# Nanobody mutations against Pseudomonas prophage PssSM-03

The target is a protein from the Pseudomonas prophage PssSM-03.

Target sequence, possibly a single domain: MSKPFDMELFLGGVLTGSHATRHRHLRQAKAIQTAIANRWQRDNPWTWQRKHLAWFLNYQVNPNAESTRYYYLLTVHLLITRLGKSWQFKQ

Starting nanobody, numbered sequentially along the chain: QVQLVESGGGLVRTGGSLRLSCAASGSSISNSLVKWYRQAPGLQREWIATIFSEILIMYASSVEGRFTGSRENEETVYLYLNNLEPEDTAVYYCEVWSPDTKQTYWGQGTQVTVSS

The predicted pose of the binder on its target:
């Protein structure tokens, strides 16, 4: 039980931008990892489903902090890009 | 300066379809957070969709499976309304939050009326 899944290594191929921007994305990705691990005991993003990230965005981000929500959406976008997923509902 | 115009509303029968658009003039909204809301008479405005990117789109449970959002270019976001029912009758609004200005912009709304 020990070390969490390495988010920095996982995101290394998709992180871009300034040092500050990359650090923000990594910090937010780790916050998402911790929240999902606490709720579902899944710290490895390869085991995550859409419902886990939707839960985080809907319940773990202050709805009145629109700027914060926007930057978490950017980080979630990087996560689903790295996972090779699309979360568009199609009919 | 971002000016938003919703369009595509109208009168349709139950089971019908419409395509709503939210168009920006004078600015790209490709990096902006776009949401759709609706407001039926006598009710509070209801969130129905968030269209962040081509691969990250979220829907309210009331419309999931029937409505589809799309980002097809830098100035326009669409909402495809399928299998419409009378309870979908409302004024539909787009909301754009810009990361550059940190401000929210609203369109004027477009009326959708679904008859039986």
């Amino acid at each position: 039980m020990s070390k969490p899944f390495d988010m920095e290594l996982f995101l290394g191929g998709v992180l871009t931008g300034s040092h500050a921007t990359r650090h923000r994305h990594l910090r937010q990705a780790k916050a998402i990892q911790t929240a999902i691990a606490n709720r579902w005991q899944r710290d490895n993003p390869w085991t995550w489903q859409r419902k886990h990230l939707a839960w985080f965005l809907n319940y773990q981000v202050n709805p009145n902090a629109e700027s914060t929500r926007y930057y978490y959406l950017l980080t979630v976008h990087l996560l689903i890009t790295r996972l090779g997923k699309s979360w568009q509902f199609k009919q | 300066q971002v000016q938003l115009v919703e369009s595509g509303g109208g009168l349709v029968r139950t089971g019908g379809s419409l395509r709503l658009s939210c168009a920006a003039s004078g600015s790209s909204i490709s990096n902006s957070l776009v949401k759709w809301y609706r407001q039926a008479p006598g009710l509070q405005r209801e969130w129905i969709a968030t269209i962040f990117s081509e691969i990250l789109i979220m829907y309210a449970s009331s419309v999931e499976g029937r409505f589809t959002g799309s980002r097809e270019n830098e100035e326009t976001v669409y909402l495809y309304l399928n299998n419409l029912e009378p309870e979908d009758t409302a004024v539909y609004y787009c909301e754009v939050w810009s990361p550059d200005t940190k401000q929210t912009y609203w369109g004027q709304g477009t009326q959708v009326t679904v008859s039986s």

All structures and binding changes here are computed predictions, not measurements.

## Candidate 1: L33V

Versus the reference (the best design so far, here the starting nanobody), L33V is predicted to bind far worse. Binder L33, in CDR1, rests against L73 on a target helix. Valine is one carbon shorter and may not reach that partner, but the variant has no reliable docked structure to check this against. The reference is unchanged.

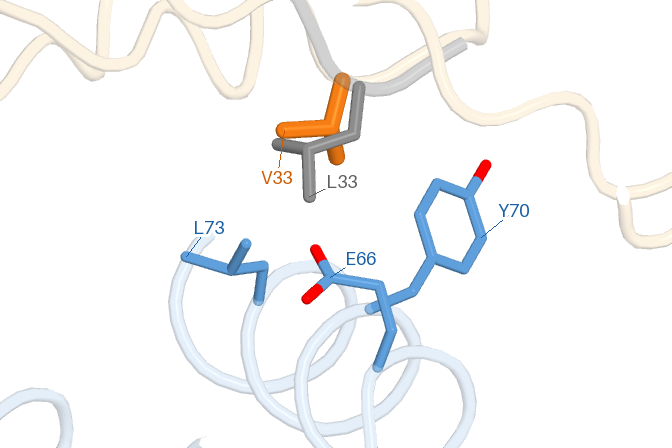
L33V overlaid on the reference pose, with the old side chain in gray, the new one in orange and target E66, Y70 and L73 in blue. Throughout, dashed lines are the polar contacts of just the one model drawn; a bond that most other predictions lack is treated as absent in the text.

## Candidate 2: N31S/K35N/I55F/Y59F

The binder bearing N31S/K35N/I55F/Y59F is expected to engage the target much less tightly than the reference does. In the reference's CDR1, N31 makes a backbone hydrogen bond to target Y70, and K35 forms a salt bridge with target E66. In CDR2, I55 nestles against target H77, I80, T81 and S86, while binder Y59 only grazes target F89.

The variant cannot be placed with confidence and is dropped. Losing the salt bridge or crowding position 55 with a ring could each hurt, but their effects cannot be separated.

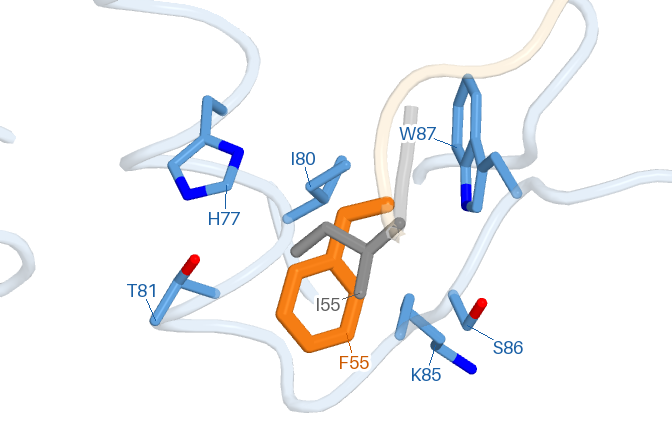
I55F overlaid on the reference pose, near target H77, I80, T81 and S86.

## Candidate 3: L56F

The L56F variant is predicted to bind the target far less avidly than the reference. Binder L56, in CDR2, sits on a mostly hydrophobic helical patch of target L73, V76, H77 and I80. Phenylalanine suits that chemistry in principle, yet no convincing complex emerges. The ring may lack room among its present neighbours, and the reference keeps leucine.

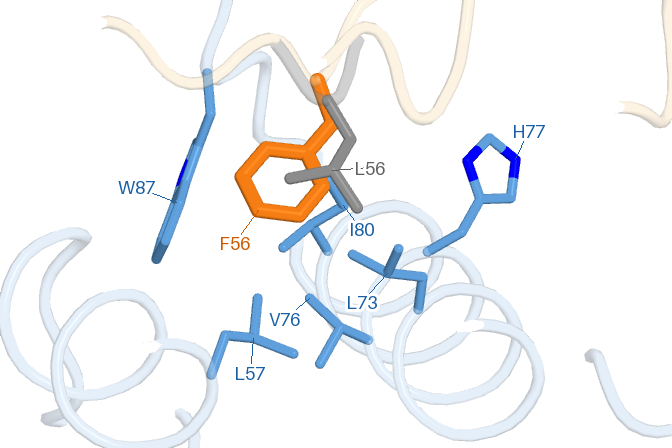
L56F overlaid on the reference pose, near target L73, V76, H77 and I80.

## Candidate 4: F52V/L56F/I57K/D100E

Versus the reference, F52V/L56F/I57K/D100E has better predicted binding. In CDR2, binder F52 lies across target Y70, L73, L74 and H77, whereas the smaller V52 touches only H77. Binder F56 keeps the leucine's partners and also reaches target L57 and F89.

Next door, binder I57 merely brushes the target strand, but K57 pairs backbone to backbone with target W87 and F89. Binder S61, in the framework, gains contact with target K90. CDR3 position 100 makes no lasting contact as either acid.

Since L56F fares badly alone, its effect depends on the accompanying mutations. Shrinking residue 52 plausibly lets the ring settle in and CDR2 line up with the strand, though no mutation can be credited individually. All four enter the new reference.

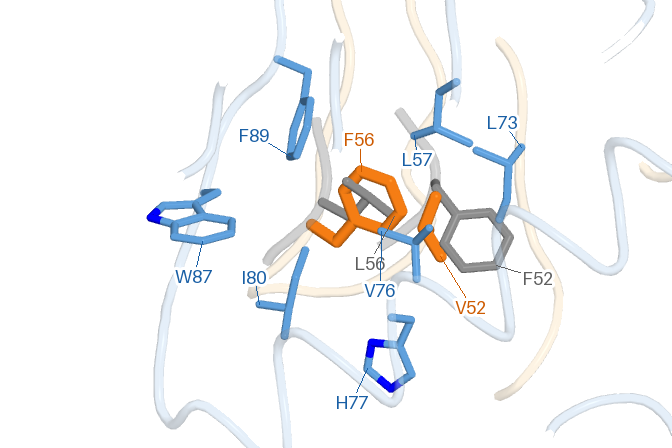
L56F and F52V, with target L57, L73, H77, I80 and F89.

## Candidate 5: F56Y

The binder bearing F56Y is modelled as engaging the target much less tightly than the reference does. Binder F56 occupies a largely nonpolar pocket of target L57, L73, V76, H77, I80 and F89. Tyrosine adds only a hydroxyl, but that group needs space and a hydrogen-bond partner, and the pocket may offer neither. No dependable binding mode is found, so F56 stays.

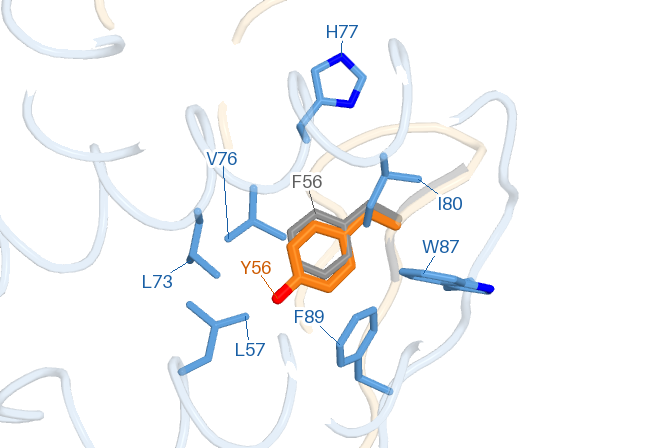
F56Y overlaid on the reference pose, among target L57, L73, V76, I80 and F89.

## Candidate 6: L33V

On the present background, the L33V variant is expected to bind more avidly than the reference. Binder L33 now touches target Y70 and L73, and V33 keeps only Y70, so its own contacts do not explain the gain.

The same mutation is very costly in candidate 1. With CDR2 remodelled, a shorter residue 33 may let its neighbours settle against the helix, and binder V52 does contact target L73 in this variant. V33 is carried forward, a reminder that a rejected mutation can deserve another look once its surroundings change.

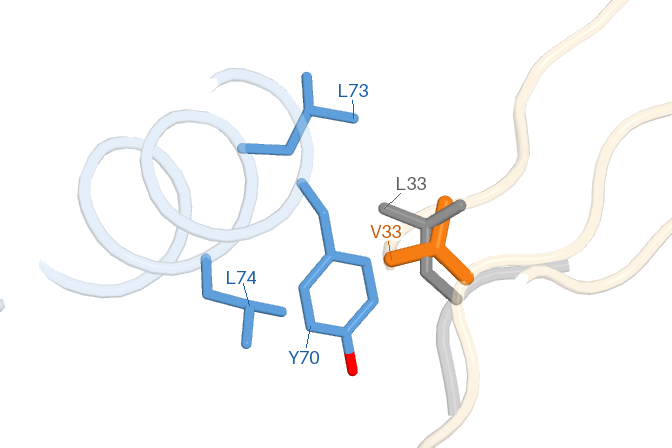
L33V, with target Y70, L73 and L74.

## Candidate 7: V52I/Y59D

Versus the reference, V52I/Y59D is computed to bind far worse. Binder Y59, in CDR2, leans on target Q88 and makes backbone hydrogen bonds with target F89 and Q91, while D59 holds no stable contact. The whole pose shifts: binder residue 52 trades target L73 for H77, and binder F56 loses target L57.

Aspartate is short, charged and a poor strand former, so it may undo the backbone pairing. The extra bulk of I52 could also contribute. Neither mutation is kept.

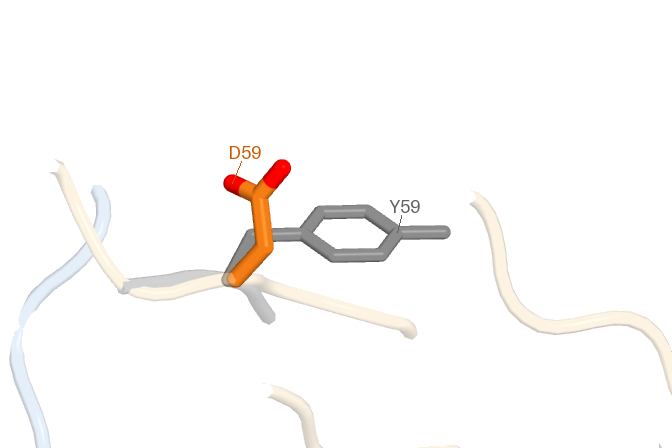
Y59D, with the old binder overlaid on the new pose and no target residue close enough to draw.

## Candidate 8: I55M/F56W/K57P/P99G

The binder bearing I55M/F56W/K57P/P99G is predicted to hold the target much less tightly than the reference does. In the reference, I55 and F56 supply hydrophobic packing, K57 pairs with the target strand, and P99 in CDR3 rests on target Y70.

Proline lacks the backbone NH used in strand pairing, tryptophan may overfill the pocket, and methionine and glycine add flexibility. Without a trustworthy complex, these remain possible causes only. The set is discarded.

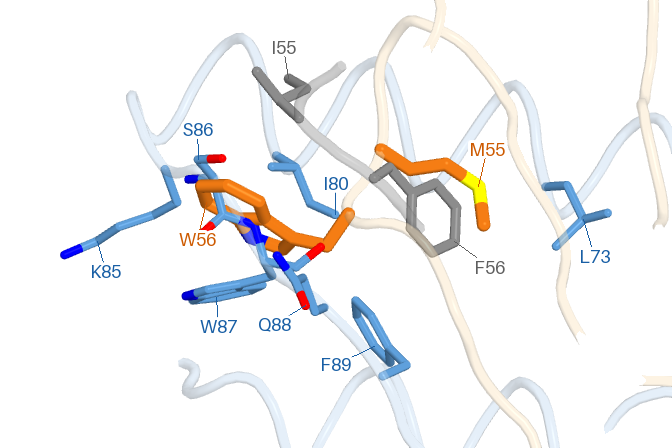
F56W and I55M overlaid on the reference pose, near target L73, I80, S86, W87 and F89.

## Candidate 9: Y59G

The Y59G variant is expected to bind less avidly than the reference. Binder G59 retains the backbone hydrogen bonds to target F89 and Q91 but loses the ring's contact with target Q88. This suggests that the side chain adds something beyond the pairing, through packing or by keeping the backbone stiffer than glycine can. Y59 stays.

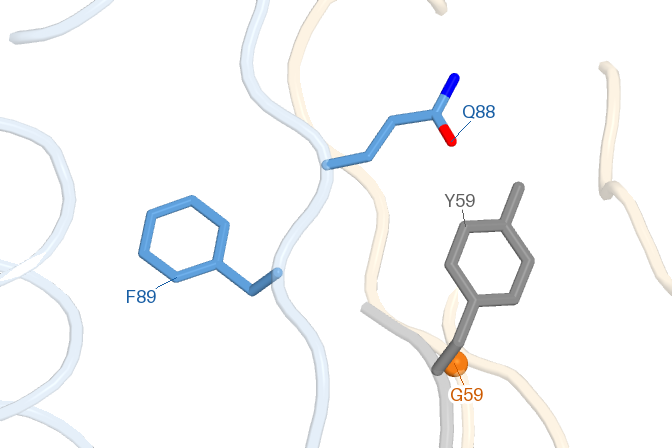
Y59G, with target Q88 and F89.

## Candidate 10: K57V

Versus the reference, K57V has far worse predicted binding. Binder K57 makes backbone hydrogen bonds with target W87 and F89, and V57 keeps only the link to F89.

Valine usually suits strands, so the reason is not obvious. The starting isoleucine also pairs poorly here, albeit on another background, which hints that branching close to the backbone disturbs the local geometry. Lysine's charge might matter too, although it shows no salt bridge to the target. K57 is retained.

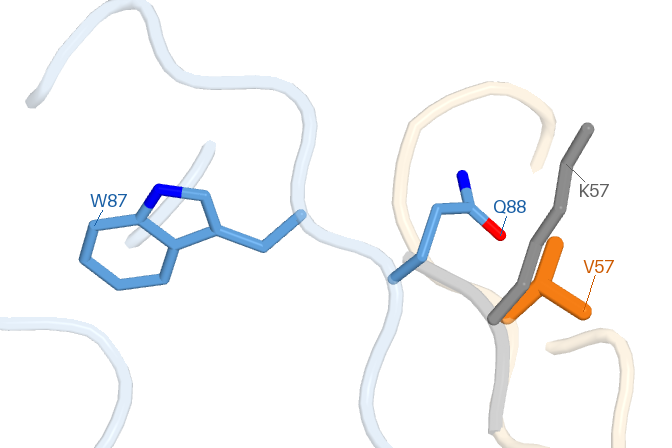
K57V, with target W87 and Q88.

## Candidate 11: S53A/I55L/F56N/M58T

The binder bearing S53A/I55L/F56N/M58T is computed to engage the target much less tightly than the reference does. All four sites lie in CDR2. Alanine removes the hydroxyl from binder S53, a hydrogen-bond partner of target H77, and leucine reshapes the side chain facing target I80 and T81. Asparagine puts a small polar group where F56 fills the pocket, and threonine shortens the residue lying on target F89.

The variant finds no credible docking and is dropped. Lost hydrophobic packing is a reasonable guess, but no single cause is isolated.

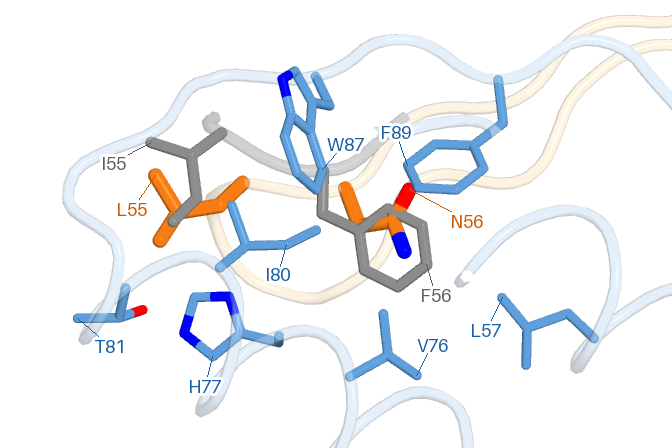
F56N and I55L overlaid on the reference pose, near target V76, H77, I80, T81 and F89.

## Candidate 12: I55T

The I55T variant is predicted to bind less avidly than the reference. Binder T55 still touches target S86 and pairs with the backbone of target W87, but it loses isoleucine's contacts with target H77, I80 and T81. Threonine is similarly branched but smaller and more polar, and apparently cannot bridge across to the helix. I55 stays.

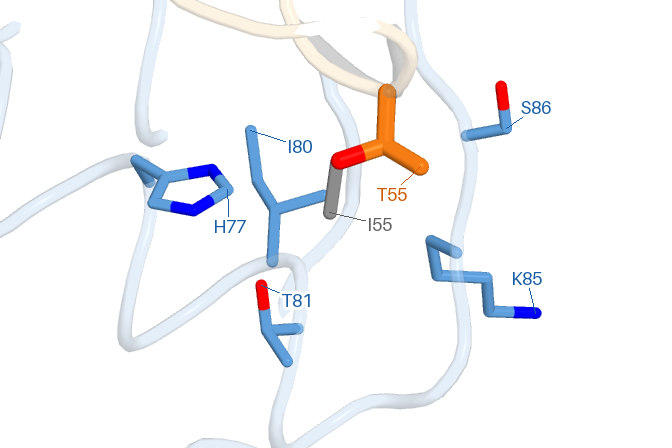
I55T, with target H77, I80, T81 and S86.

## Candidate 13: S32D/M58I

Versus the reference, S32D/M58I is modelled to bind better. Binder residue 32, in CDR1, has no persistent target contact before or after, and binder residue 58 lies against target F89 either way.

The contacts therefore leave the gain unexplained. Isoleucine may steady the paired CDR2 strand, being less flexible than methionine, or aspartate may act indirectly on CDR1. Both mutations join the reference.

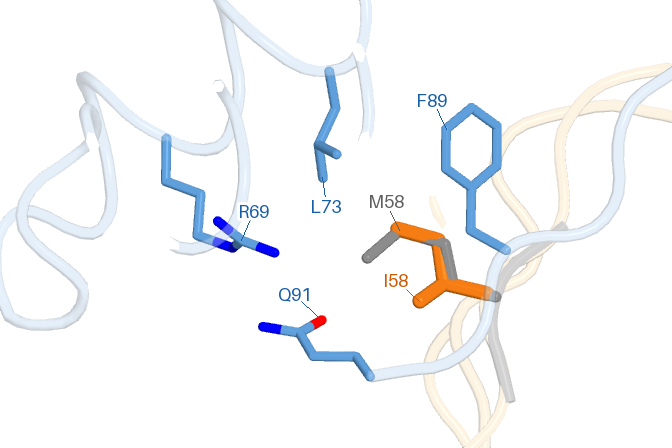
M58I, with target R69, L73, F89 and Q91.

## Candidate 14: V33L/F56L/I58F/E100D

The binder bearing V33L/F56L/I58F/E100D is expected to grip the target much less tightly than the reference does. Binder positions 33, 56 and 100 return to their starting residues, while a ring replaces I58 beside target F89.

No reliable complex results. V33L undoes an earlier gain near target Y70, and L56 probably gives up phenylalanine's reach to target L57 and F89. Binder E100 has no steady contact to lose. The cost cannot be divided among the mutations, and none is kept.

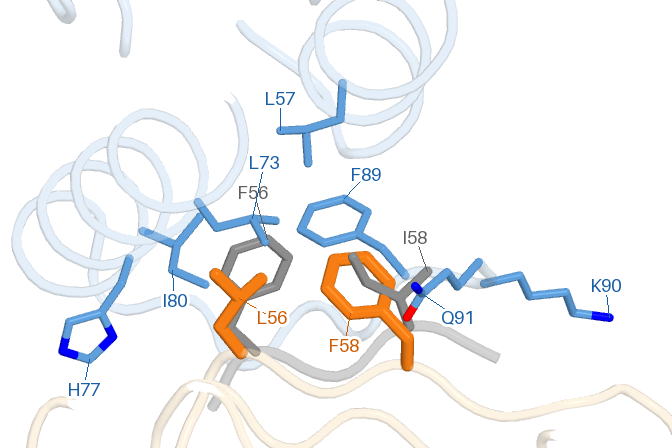
F56L and I58F, with target L57, L73, I80, F89 and Q91.

## Candidate 15: V52F/F56L/K57M/I58F

The V52F/F56L/K57M/I58F variant is predicted to bind far less avidly than the reference. It restores the starting pair at binder positions 52 and 56, both facing target L73, and also replaces binder K57 and I58 along target W87 and F89.

This may dismantle the CDR2 arrangement that appears in candidate 4, but the variant's placement is too uncertain to tell. I58F is never tried alone, so its share is unknown. The reference stands.

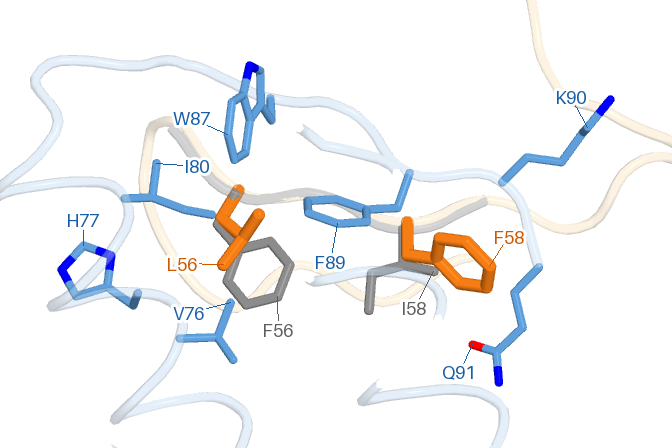
F56L and I58F overlaid on the reference pose, near target V76, H77, I80, W87 and F89.

## Candidate 16: I55R

Versus the reference, I55R is computed to bind far worse. Binder I55 fits against target H77, I80, T81 and S86, none of which offers a negative charge for arginine. No well-defined complex is found. Together with I55T, this suggests a preference for a compact hydrophobic side chain, and isoleucine stays.

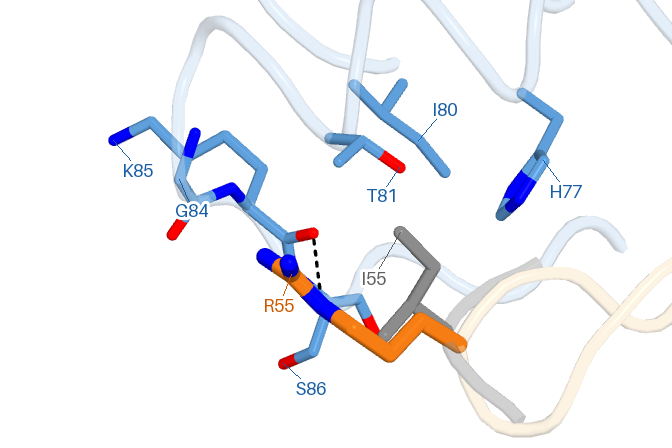
I55R overlaid on the reference pose, near target H77, I80, T81, K85 and S86.

## The final design: S32D/L33V/F52V/L56F/I57K/M58I/D100E

The best design overall is candidate 13. It is predicted to bind far better than the starting nanobody, and its interface is modelled with confidence.

Final sequence: QVQLVESGGGLVRTGGSLRLSCAASGSSISNDVVKWYRQAPGLQREWIATIVSEIFKIYASSVEGRFTGSRENEETVYLYLNNLEPEDTAVYYCEVWSPETKQTYWGQGTQVTVSS

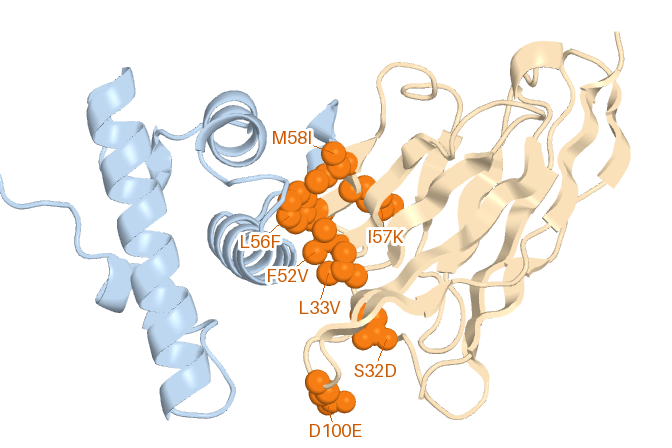
The whole final complex, with the target in pale blue, the binder in pale orange and side chains that differ from the start as orange spheres.

## What this target wants from a binder

The predictions favor a CDR2 that packs against the target helix around L73 to T81 while pairing with the target backbone at W87, F89 and Q91. On the binder, that means isoleucine at 55, phenylalanine in the nonpolar pocket at 56, lysine at 57, an aliphatic residue such as isoleucine at 58, and tyrosine at 59. Small valines at binder positions 33 and 52 accompany F56 in the best design, and context matters, since neither L33V nor L56F helps the starting sequence alone.

Around this core, binder S53 hydrogen-bonds to target H77, binder K35 forms a salt bridge with target E66, and binder W97 and P99 cover target Y70. These contacts are present in both the starting and final designs, though none is tested in isolation.

The predictions disfavor polar or charged residues at binder position 55, an added hydroxyl at 56, valine at 57 and loss of the ring at 59. More broadly, they favor keeping hydrophobic packing and backbone pairing together, since variants that keep the pairing but shed the packing at 55 or 59 still lose ground.